Scientist: A proline in a loop of the target, a bacterial DUF951 domain-containing protein, is surrounded by side chains from our nanobody. Numbering runs sequentially along each chain, with no antibody scheme.

The target sequence is MADKEFALNDIVEMKKPHPCGENRWKIIRMGMDIRIKCQGCDHSVMIPRREFTKKLKKVLEKAE

The starting nanobody is EVQLQESGGGLVQAGGSLRLSCAASGSIPSEYVTGWYRQAPGKQREVVAVIHSDGSTYYVDSVKGRFTISRDNAKNTVYLQMNSLKPEDTAVYYCNVFDLRILDDIEWGKGTLVTVSS

Backbone model:
């Protein structure tokens, strides 16, 4: 798959939704690990960048 | 490597209560979500309630105030207390463990039937 561009404050969709049913996640930290926050329940998790890239489905909204 | 055992389903009159249990064994991840889903005949599986490893919870609107999800860490068991049951709560209820660090399901339970009669 081609790499998807993503950046801080983007809203992304992952291959599987959070168990609360929401699949809109905000990128709130960037680095070797990526922190994303579920937009439905507000829970956040730190994921290794390689795993994030593997599970990323698409970027839904670019931050300005 | 994670195994889930559900119990507590059955037949109950409207207005009644049931308590579902989901016992987990094996290697449970450090960042996870455990939850209850339900599927009524002819409908899609829907979330009912979830509890994160840090104890925070989420409920679908149709069960708020009636259902309570909780966890006993000593027993690795998640409970769903269902009060004020309605016929529309009739469904097969499934428990699930989701690993937040990989964003993928680890295991699903086999399901337990809840039937609420009027």
């Amino acid at each position: 798959m081609a790499d998807k561009e993503f950046a801080l404050n983007d809203i992304v969709e992952m291959k599987k939704p959070h168990p609360c049913g929401e699949n809109r996640w905000k990128i709130i930290r960037m680095g070797m690990d990526i922190r994303i926050k579920c937009q439905g329940c507000d829970h956040s998790v730190m994921i290794p960048r390689r795993e994030f890239t593997k599970k990323l489905k698409k970027v839904l909204e670019k931050a300005e | 490597e994670v195994q889930l055992q559900e119990s507590g389903g059955g037949l109950v009159q409207a207005g009644g209560s049931l308590r579902l249990s989901c016992a987990a064994s094996g290697s449970i991840p450090s960042e996870y979500v455990t939850g209850w889903y339900r599927q009524a005949p002819g409908k899609q599986r829907e979330v009912v309630a979830v509890i994160h490893s840090d104890g925070s919870t989420y409920y679908v609107d149709s069960v708020k105030g009636r259902f309570t999800i909780s966890r006993d860490n000593a027993k690795n068991t998640v409970y769903l207390q269902m009060n004020s049951l309605k016929p529309e709560d009739t469904a097969v209820y499934y428990c699930n463990v989701f690993d937040l660090r990989i964003l993928d399901d680890i295991e699903w339970g086999k399901g337990t039937l809840v039937t609420v009669s009027s």

How do they meet?

Colleague: All structures and binding effects here come from evaluating computer-modelled interfaces, and none is measured. That proline, target P19, lies against nanobody V33, Y37, V50 and F98. CDR2 covers target H18, C20, C41 and H43, while CDR3 reaches a hydrophobic patch and two target lysines, K16 and K55.

Scientist: Nanobody I28, in CDR1, has no stable contact with the target. If I28L were made, would binding suffer?

Colleague: No, predicted binding actually improves, and the edit is kept. L28 makes no stable contact either, although nanobody F98 now meets target K16. Any benefit is presumably indirect.

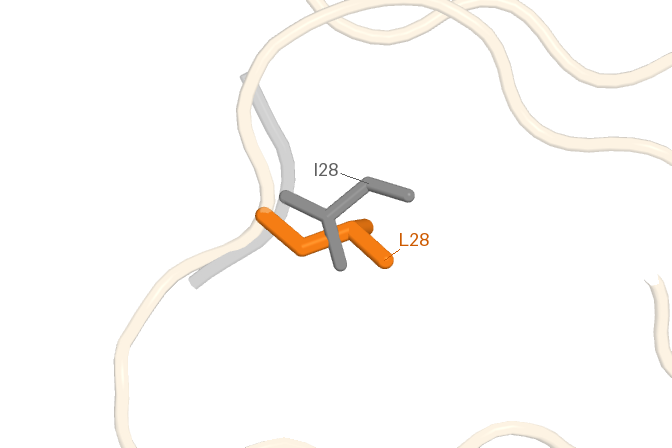
I28L is shown with the old side chain gray and the new one orange; target residues, blue in close-ups, are too distant to appear here. Only one of the repeated predictions is pictured each time, with dashes for its possible hydrogen bonds; the description keeps to bonds found in a majority of the models.

Scientist: In CDR3, L103 rests against target M14, W25 and I47. Is L103M expected to enhance or reduce affinity?

Colleague: It is expected to do neither, so leucine stays. Methionine keeps those partners and also reaches target K55, which apparently adds little.

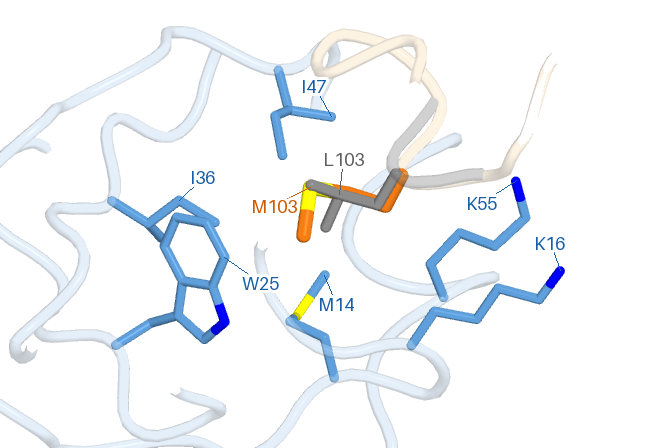
L103M is shown with target M14, W25, I47 and K55.

Scientist: Its neighbour I102 lies against target E51, and its backbone hydrogen-bonds to target K55. How would you classify I102W: enhancing, neutral or detrimental?

Colleague: Strongly detrimental to predicted affinity. The backbone bond survives, but the E51 contact goes, and nanobody E31 loses its contact with target V45. The large indole probably fits poorly where isoleucine sits.

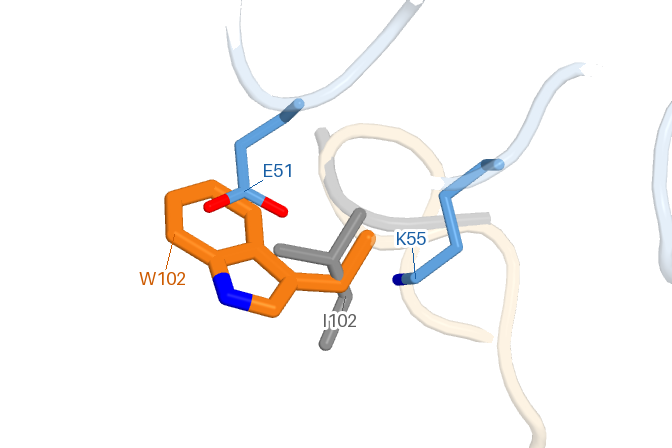
I102W is shown with target E51 and K55.

Scientist: R101, also in CDR3, hydrogen-bonds to the backbone of target M46 and touches target P48. Would binding suffer with R101W?

Colleague: Yes, predicted binding suffers badly. Tryptophan keeps P48 but loses the hydrogen bond. Nanobody E31 also parts from target V45, and nanobody L103 from target I47, suggesting that the rigid bulk disturbs the surrounding fit.

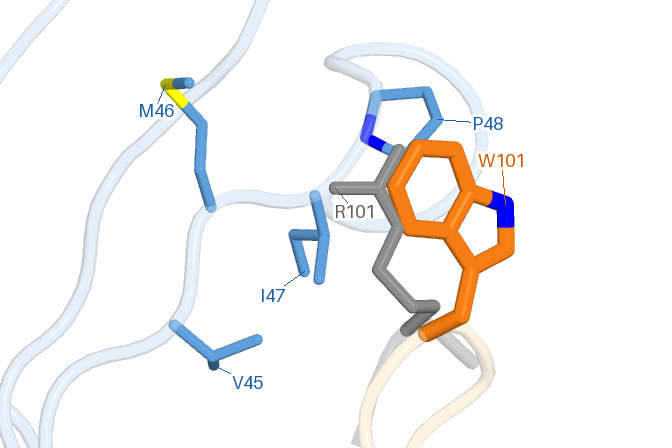
R101W is shown beside target V45, M46, I47 and P48.

Scientist: L103S puts a small polar residue where leucine meets target M14, W25 and I47. Should that raise or lower affinity?

Colleague: Neither is expected, and the edit is not kept. Serine gives up those hydrophobic partners and touches target K55 instead. The leucine contacts look important, yet they seem to be dispensable.

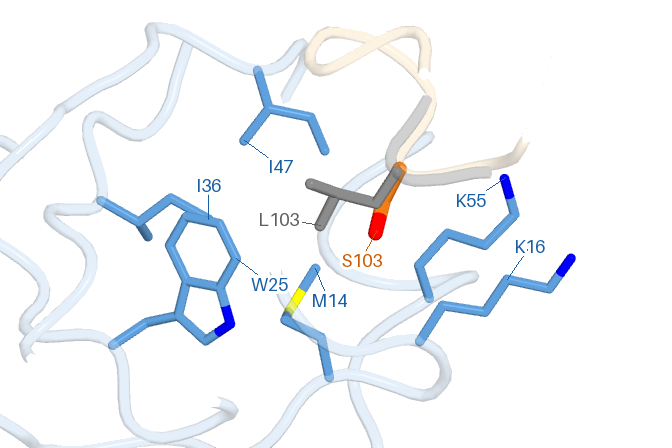
L103S is shown with target M14, W25, I47 and K55.

Scientist: One variant combines V33T, I102W and D105I. CDR1's V33 touches target P19, I102 meets target E51 and K55, and CDR3's D105 forms a salt bridge with target K16. Enhancing, neutral or detrimental?

Colleague: Severely detrimental in the prediction, with no reliable bound arrangement from which to read contacts. I102W is damaging alone and might suffice, so the other edits cannot be judged separately.

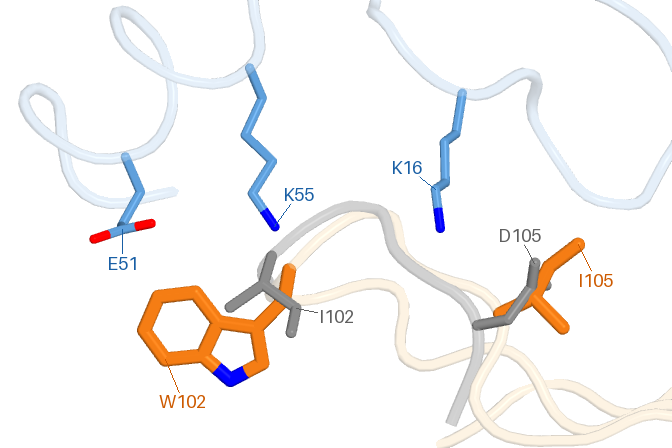
I102W and D105I are shown with target K16, E51 and K55.

Scientist: R101L replaces the arginine that contacts target M46 and P48. Would binding suffer?

Colleague: No, it is actually predicted to improve, and R101L joins I28L in the best design so far. Leucine only grazes target V45, M46, I47, P48 and E51. Those contacts do not explain the gain, but arginine's hydrogen bond appears unnecessary.

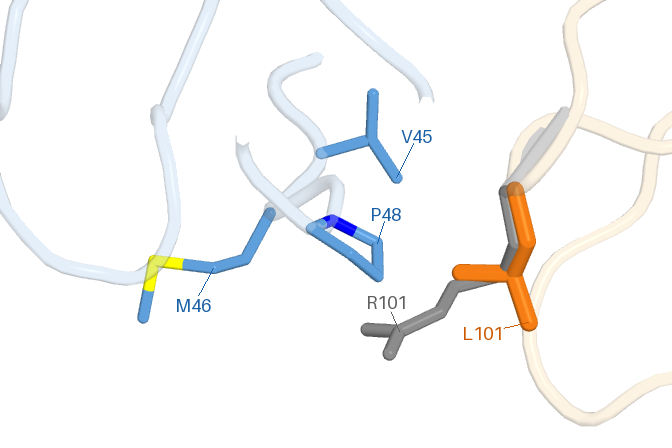
R101L is shown beside target V45, M46 and P48.

Scientist: On that background, nanobody L103 still touches target M14, W25 and I47. Is L103M now affinity-enhancing or affinity-reducing?

Colleague: Again it is expected to be neither, and leucine stays. Methionine adds target K55 to the same partners, reinforcing the impression of a tolerant position.

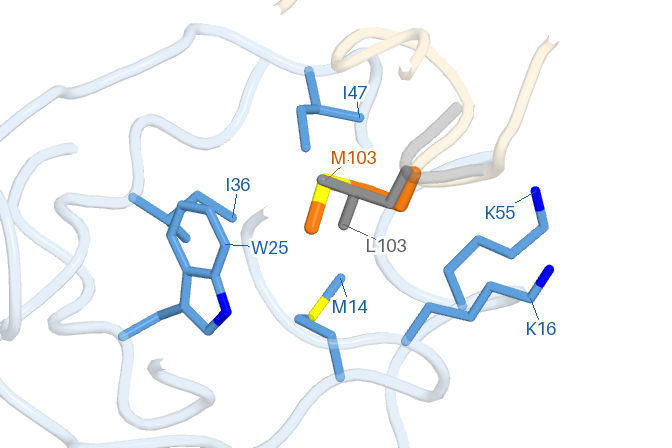
L103M is shown among target M14, K16, W25, I36, I47 and K55.

Scientist: Take T34I, L101R and D104E together. CDR1's T34 has no stable contact, L101 skims the target around M46, and CDR3's D104 lies against target K16 in a salt bridge. How do you classify this variant?

Colleague: Neutral for predicted affinity, so it is set aside. Arginine regains target M46 and P48, the longer glutamate bridges target K16 and K55, and I34 has no stable partner. Since L101R undoes a favorable edit, the other two may compensate.

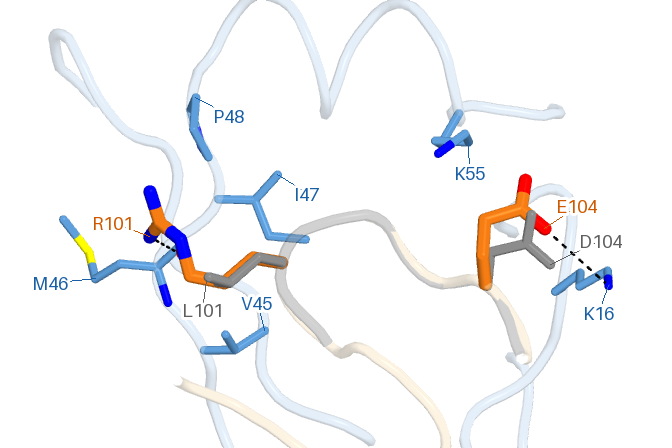
L101R and D104E are shown with target K16, M46, P48 and K55.

Scientist: CDR3's L100 sits against target V45. If L100G were made, would binding suffer?

Colleague: Yes, predicted binding falls sharply, and the nanobody can no longer be placed with confidence. Glycine removes the hydrophobic side chain and frees the backbone, and either could unsettle the loop.

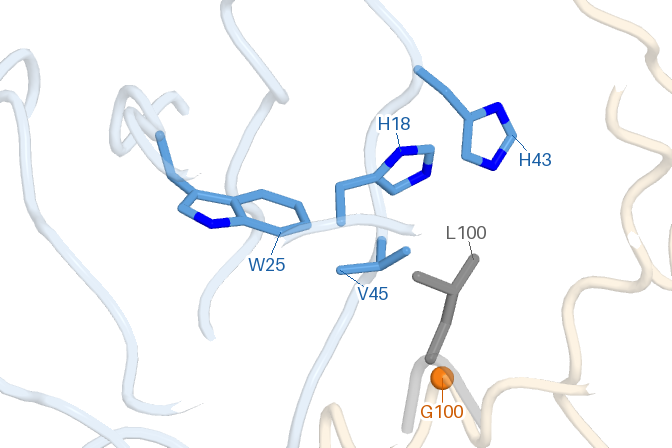
L100G is shown with target H18, W25, H43 and V45.

Scientist: Nanobody D104 pairs with target K16. Is D104E alone expected to enhance or reduce affinity?

Colleague: It is expected to do neither, so aspartate stays. Glutamate bridges both target K16 and K55, but its close packing shifts from the first lysine to the second. That may be an even trade, and exposed salt bridges often contribute little because water competes for the charges.

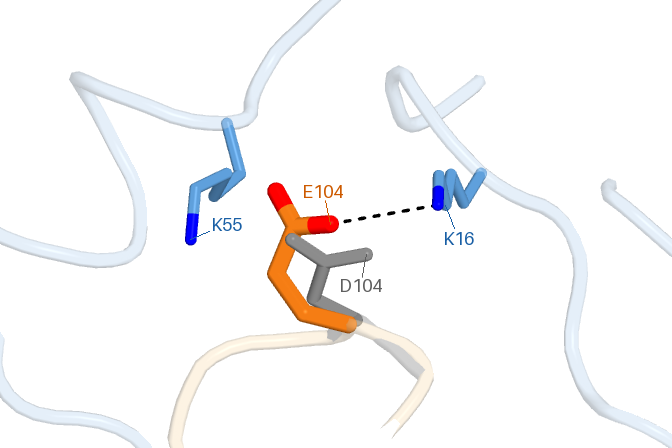
D104E is shown with target K16 and K55.

Scientist: V50, in CDR2, touches target P19. Is V50M enhancing, neutral or detrimental?

Colleague: Strongly detrimental, as modelled. Methionine spreads across target H18, P19 and C20, and nanobody D54 gains a hydrogen bond to target H43. However, nanobody H52 loses its packing against target H18, and nanobody F98 against target K16. The longer side chain probably crowds the space around the proline.

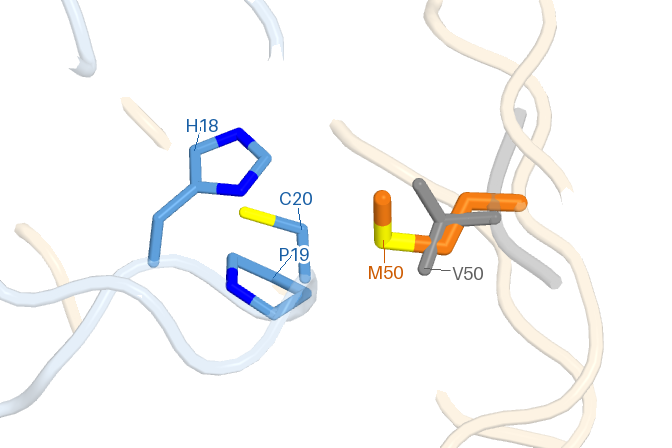
V50M is shown beside target H18, P19 and C20.

Scientist: L100I swaps the leucine against target V45 for its isomer. Would binding suffer?

Colleague: Yes, the predicted loss is large. Isoleucine still touches V45, but nanobody E31, F98 and L103 lose contact with target V45, K16 and I47, respectively. Branching nearer the backbone may shift the loop, so shape seems to matter as well as hydrophobicity.

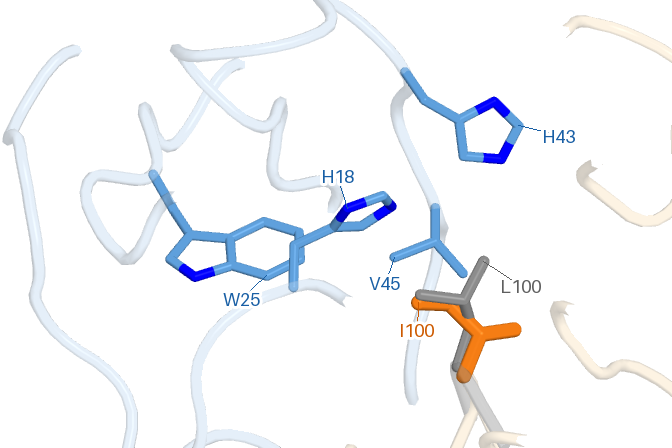
L100I is shown with target H18, W25, H43 and V45.

Scientist: In CDR3, F98 touches target K16 and P19, L103 covers target M14, W25 and I47, and D105 pairs with target K16. Should F98H, L103F and D105E together enhance or reduce affinity?

Colleague: They are expected to reduce it greatly. No dependable complex emerges. A more polar ring beside the proline could be responsible, but this variant cannot separate that from the other edits.

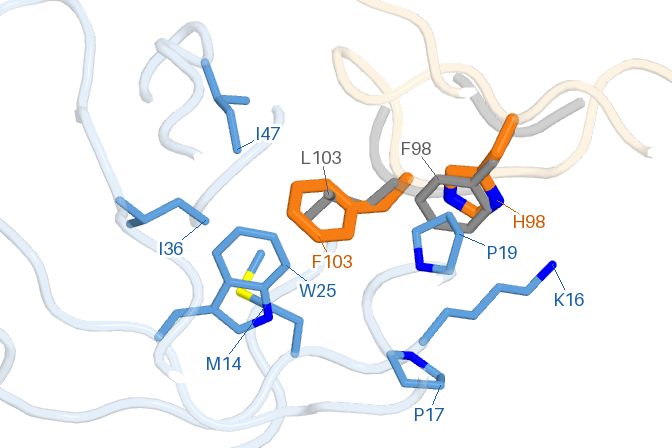
L103F and F98H are shown with target M14, K16, P19, W25 and I47.

Scientist: How would you classify V33Q, D54N and F98L together? Nanobody V33 and F98 both meet target P19, F98 also meets target K16, and CDR2's D54 just brushes target H43.

Colleague: Highly detrimental to computed affinity, again without a trustworthy placement. Changing two of the proline's neighbours may spoil its pocket, though no single edit can be blamed.

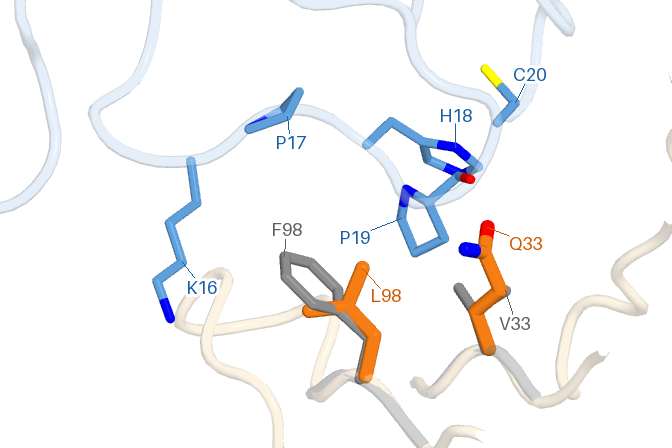
F98L and V33Q are laid onto the earlier design's pose, beside target K16, P17, H18, P19 and C20.

Scientist: Another variant has F98Y, L100S and D105E. F98 meets target K16 and P19, L100 meets target V45, and D105 bridges to target K16. Would binding suffer?

Colleague: Yes, heavily, in the prediction. Y98 keeps only P19, S100 scarcely reaches target V45 and I47, and E105 has no stable partner. Nanobody H52 also loses its hydrogen bond to target H18, while nanobody E31 and L103 part from target V45 and W25, respectively. L100S is a plausible cause given that position's sensitivity, but it is not isolated.

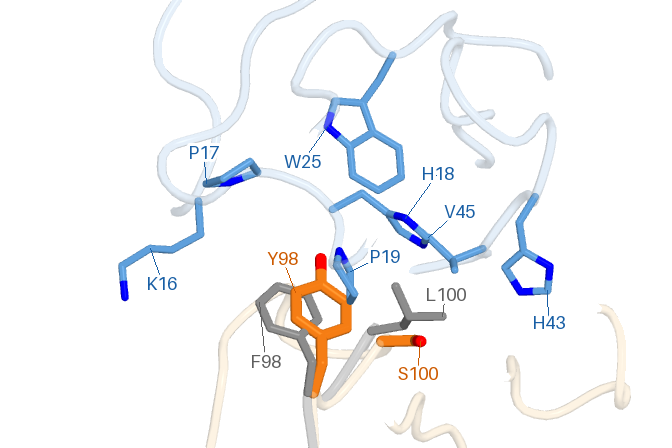
F98Y and L100S are shown with target K16, H18, P19, W25 and V45.

Scientist: Consider T34I, Y58W and D104E. T34 has no stable contact, CDR2's Y58 lies against target C20 and C41, and D104 pairs with target K16. Is the combination affinity-enhancing or affinity-reducing?

Colleague: It is expected to be enhancing, and all three edits enter the best design so far. W58 covers the same cysteines, E104 bridges target K16 and K55, and I34 still lacks a partner, while nanobody F98 loses target K16. The broader ring may cover the cysteines better, and D104E alone is neutral, but neither Y58W nor T34I is isolated, so the credit belongs to the combination.

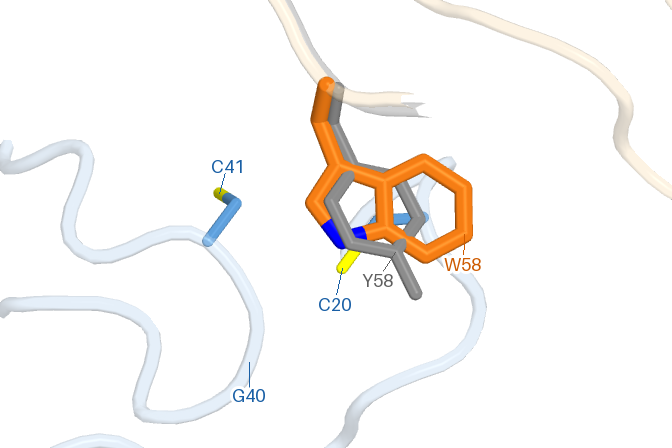
Y58W is shown with target C20, G40 and C41.

Scientist: Nanobody F98 now rests only on target P19. Is F98Y enhancing, neutral or detrimental?

Colleague: Detrimental to predicted affinity, so phenylalanine stays. Tyrosine keeps P19 and adds a hydrogen bond to the backbone of target P17, while nanobody E104 gains packing against target K16. The contacts do not explain the loss, though burying a hydroxyl may cost more than its bond repays.

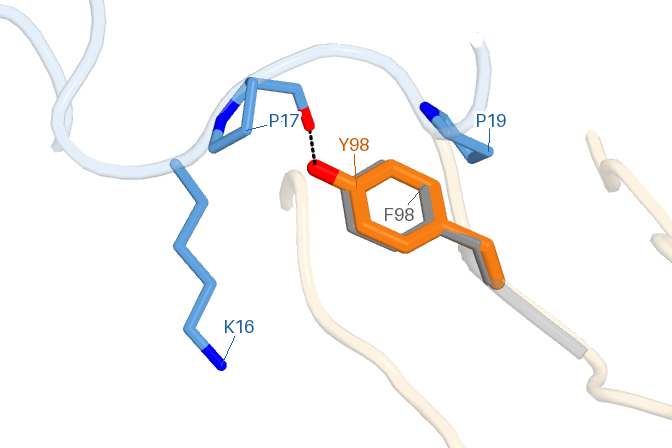
F98Y is shown with target K16, P17 and P19.

Scientist: Which design comes out best overall?

Colleague: The one carrying I28L, T34I, Y58W, R101L and D104E. It is predicted to bind far better than the starting nanobody, and its interface is modelled with confidence.

Its sequence is EVQLQESGGGLVQAGGSLRLSCAASGSLPSEYVIGWYRQAPGKQREVVAVIHSDGSTWYVDSVKGRFTISRDNAKNTVYLQMNSLKPEDTAVYYCNVFDLLILEDIEWGKGTLVTVSS

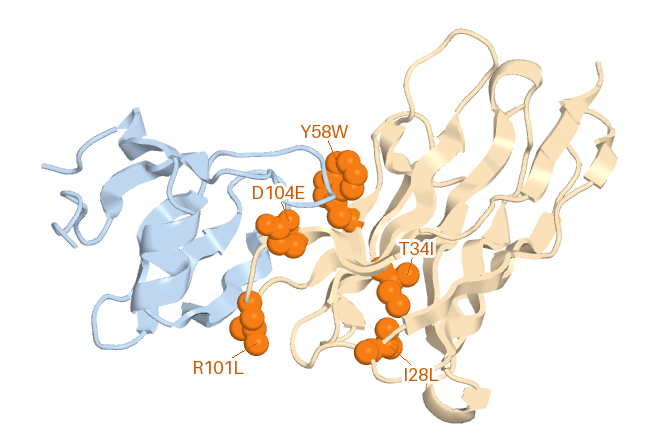
The whole final complex is shown with the target pale blue, the nanobody pale orange and the side chains that differ from the start as orange spheres.

Scientist: What does this target want from a binder?

Colleague: The predictions favor a snug, nonpolar pocket for target P19, built from nanobody V33, V50 and F98. Beside it, nanobody H52 hydrogen-bonds to target H18, and an aromatic ring at 58 covers target C20 and C41. In CDR3 they favor leucine at 100 against target V45, leucine over arginine at 101, and isoleucine at 102 against target E51. Acidic side chains at 104 and 105 face the target's lysines, with either acid serving at 104, while 103 accepts leucine, methionine or serine.

They argue against tryptophan at nanobody 101 or 102, methionine at 50, glycine or isoleucine at 100, and tyrosine at 98. Extra contacts alone are a poor guide to predicted affinity here, and preserving the fit around target P19 and V45 appears to matter more.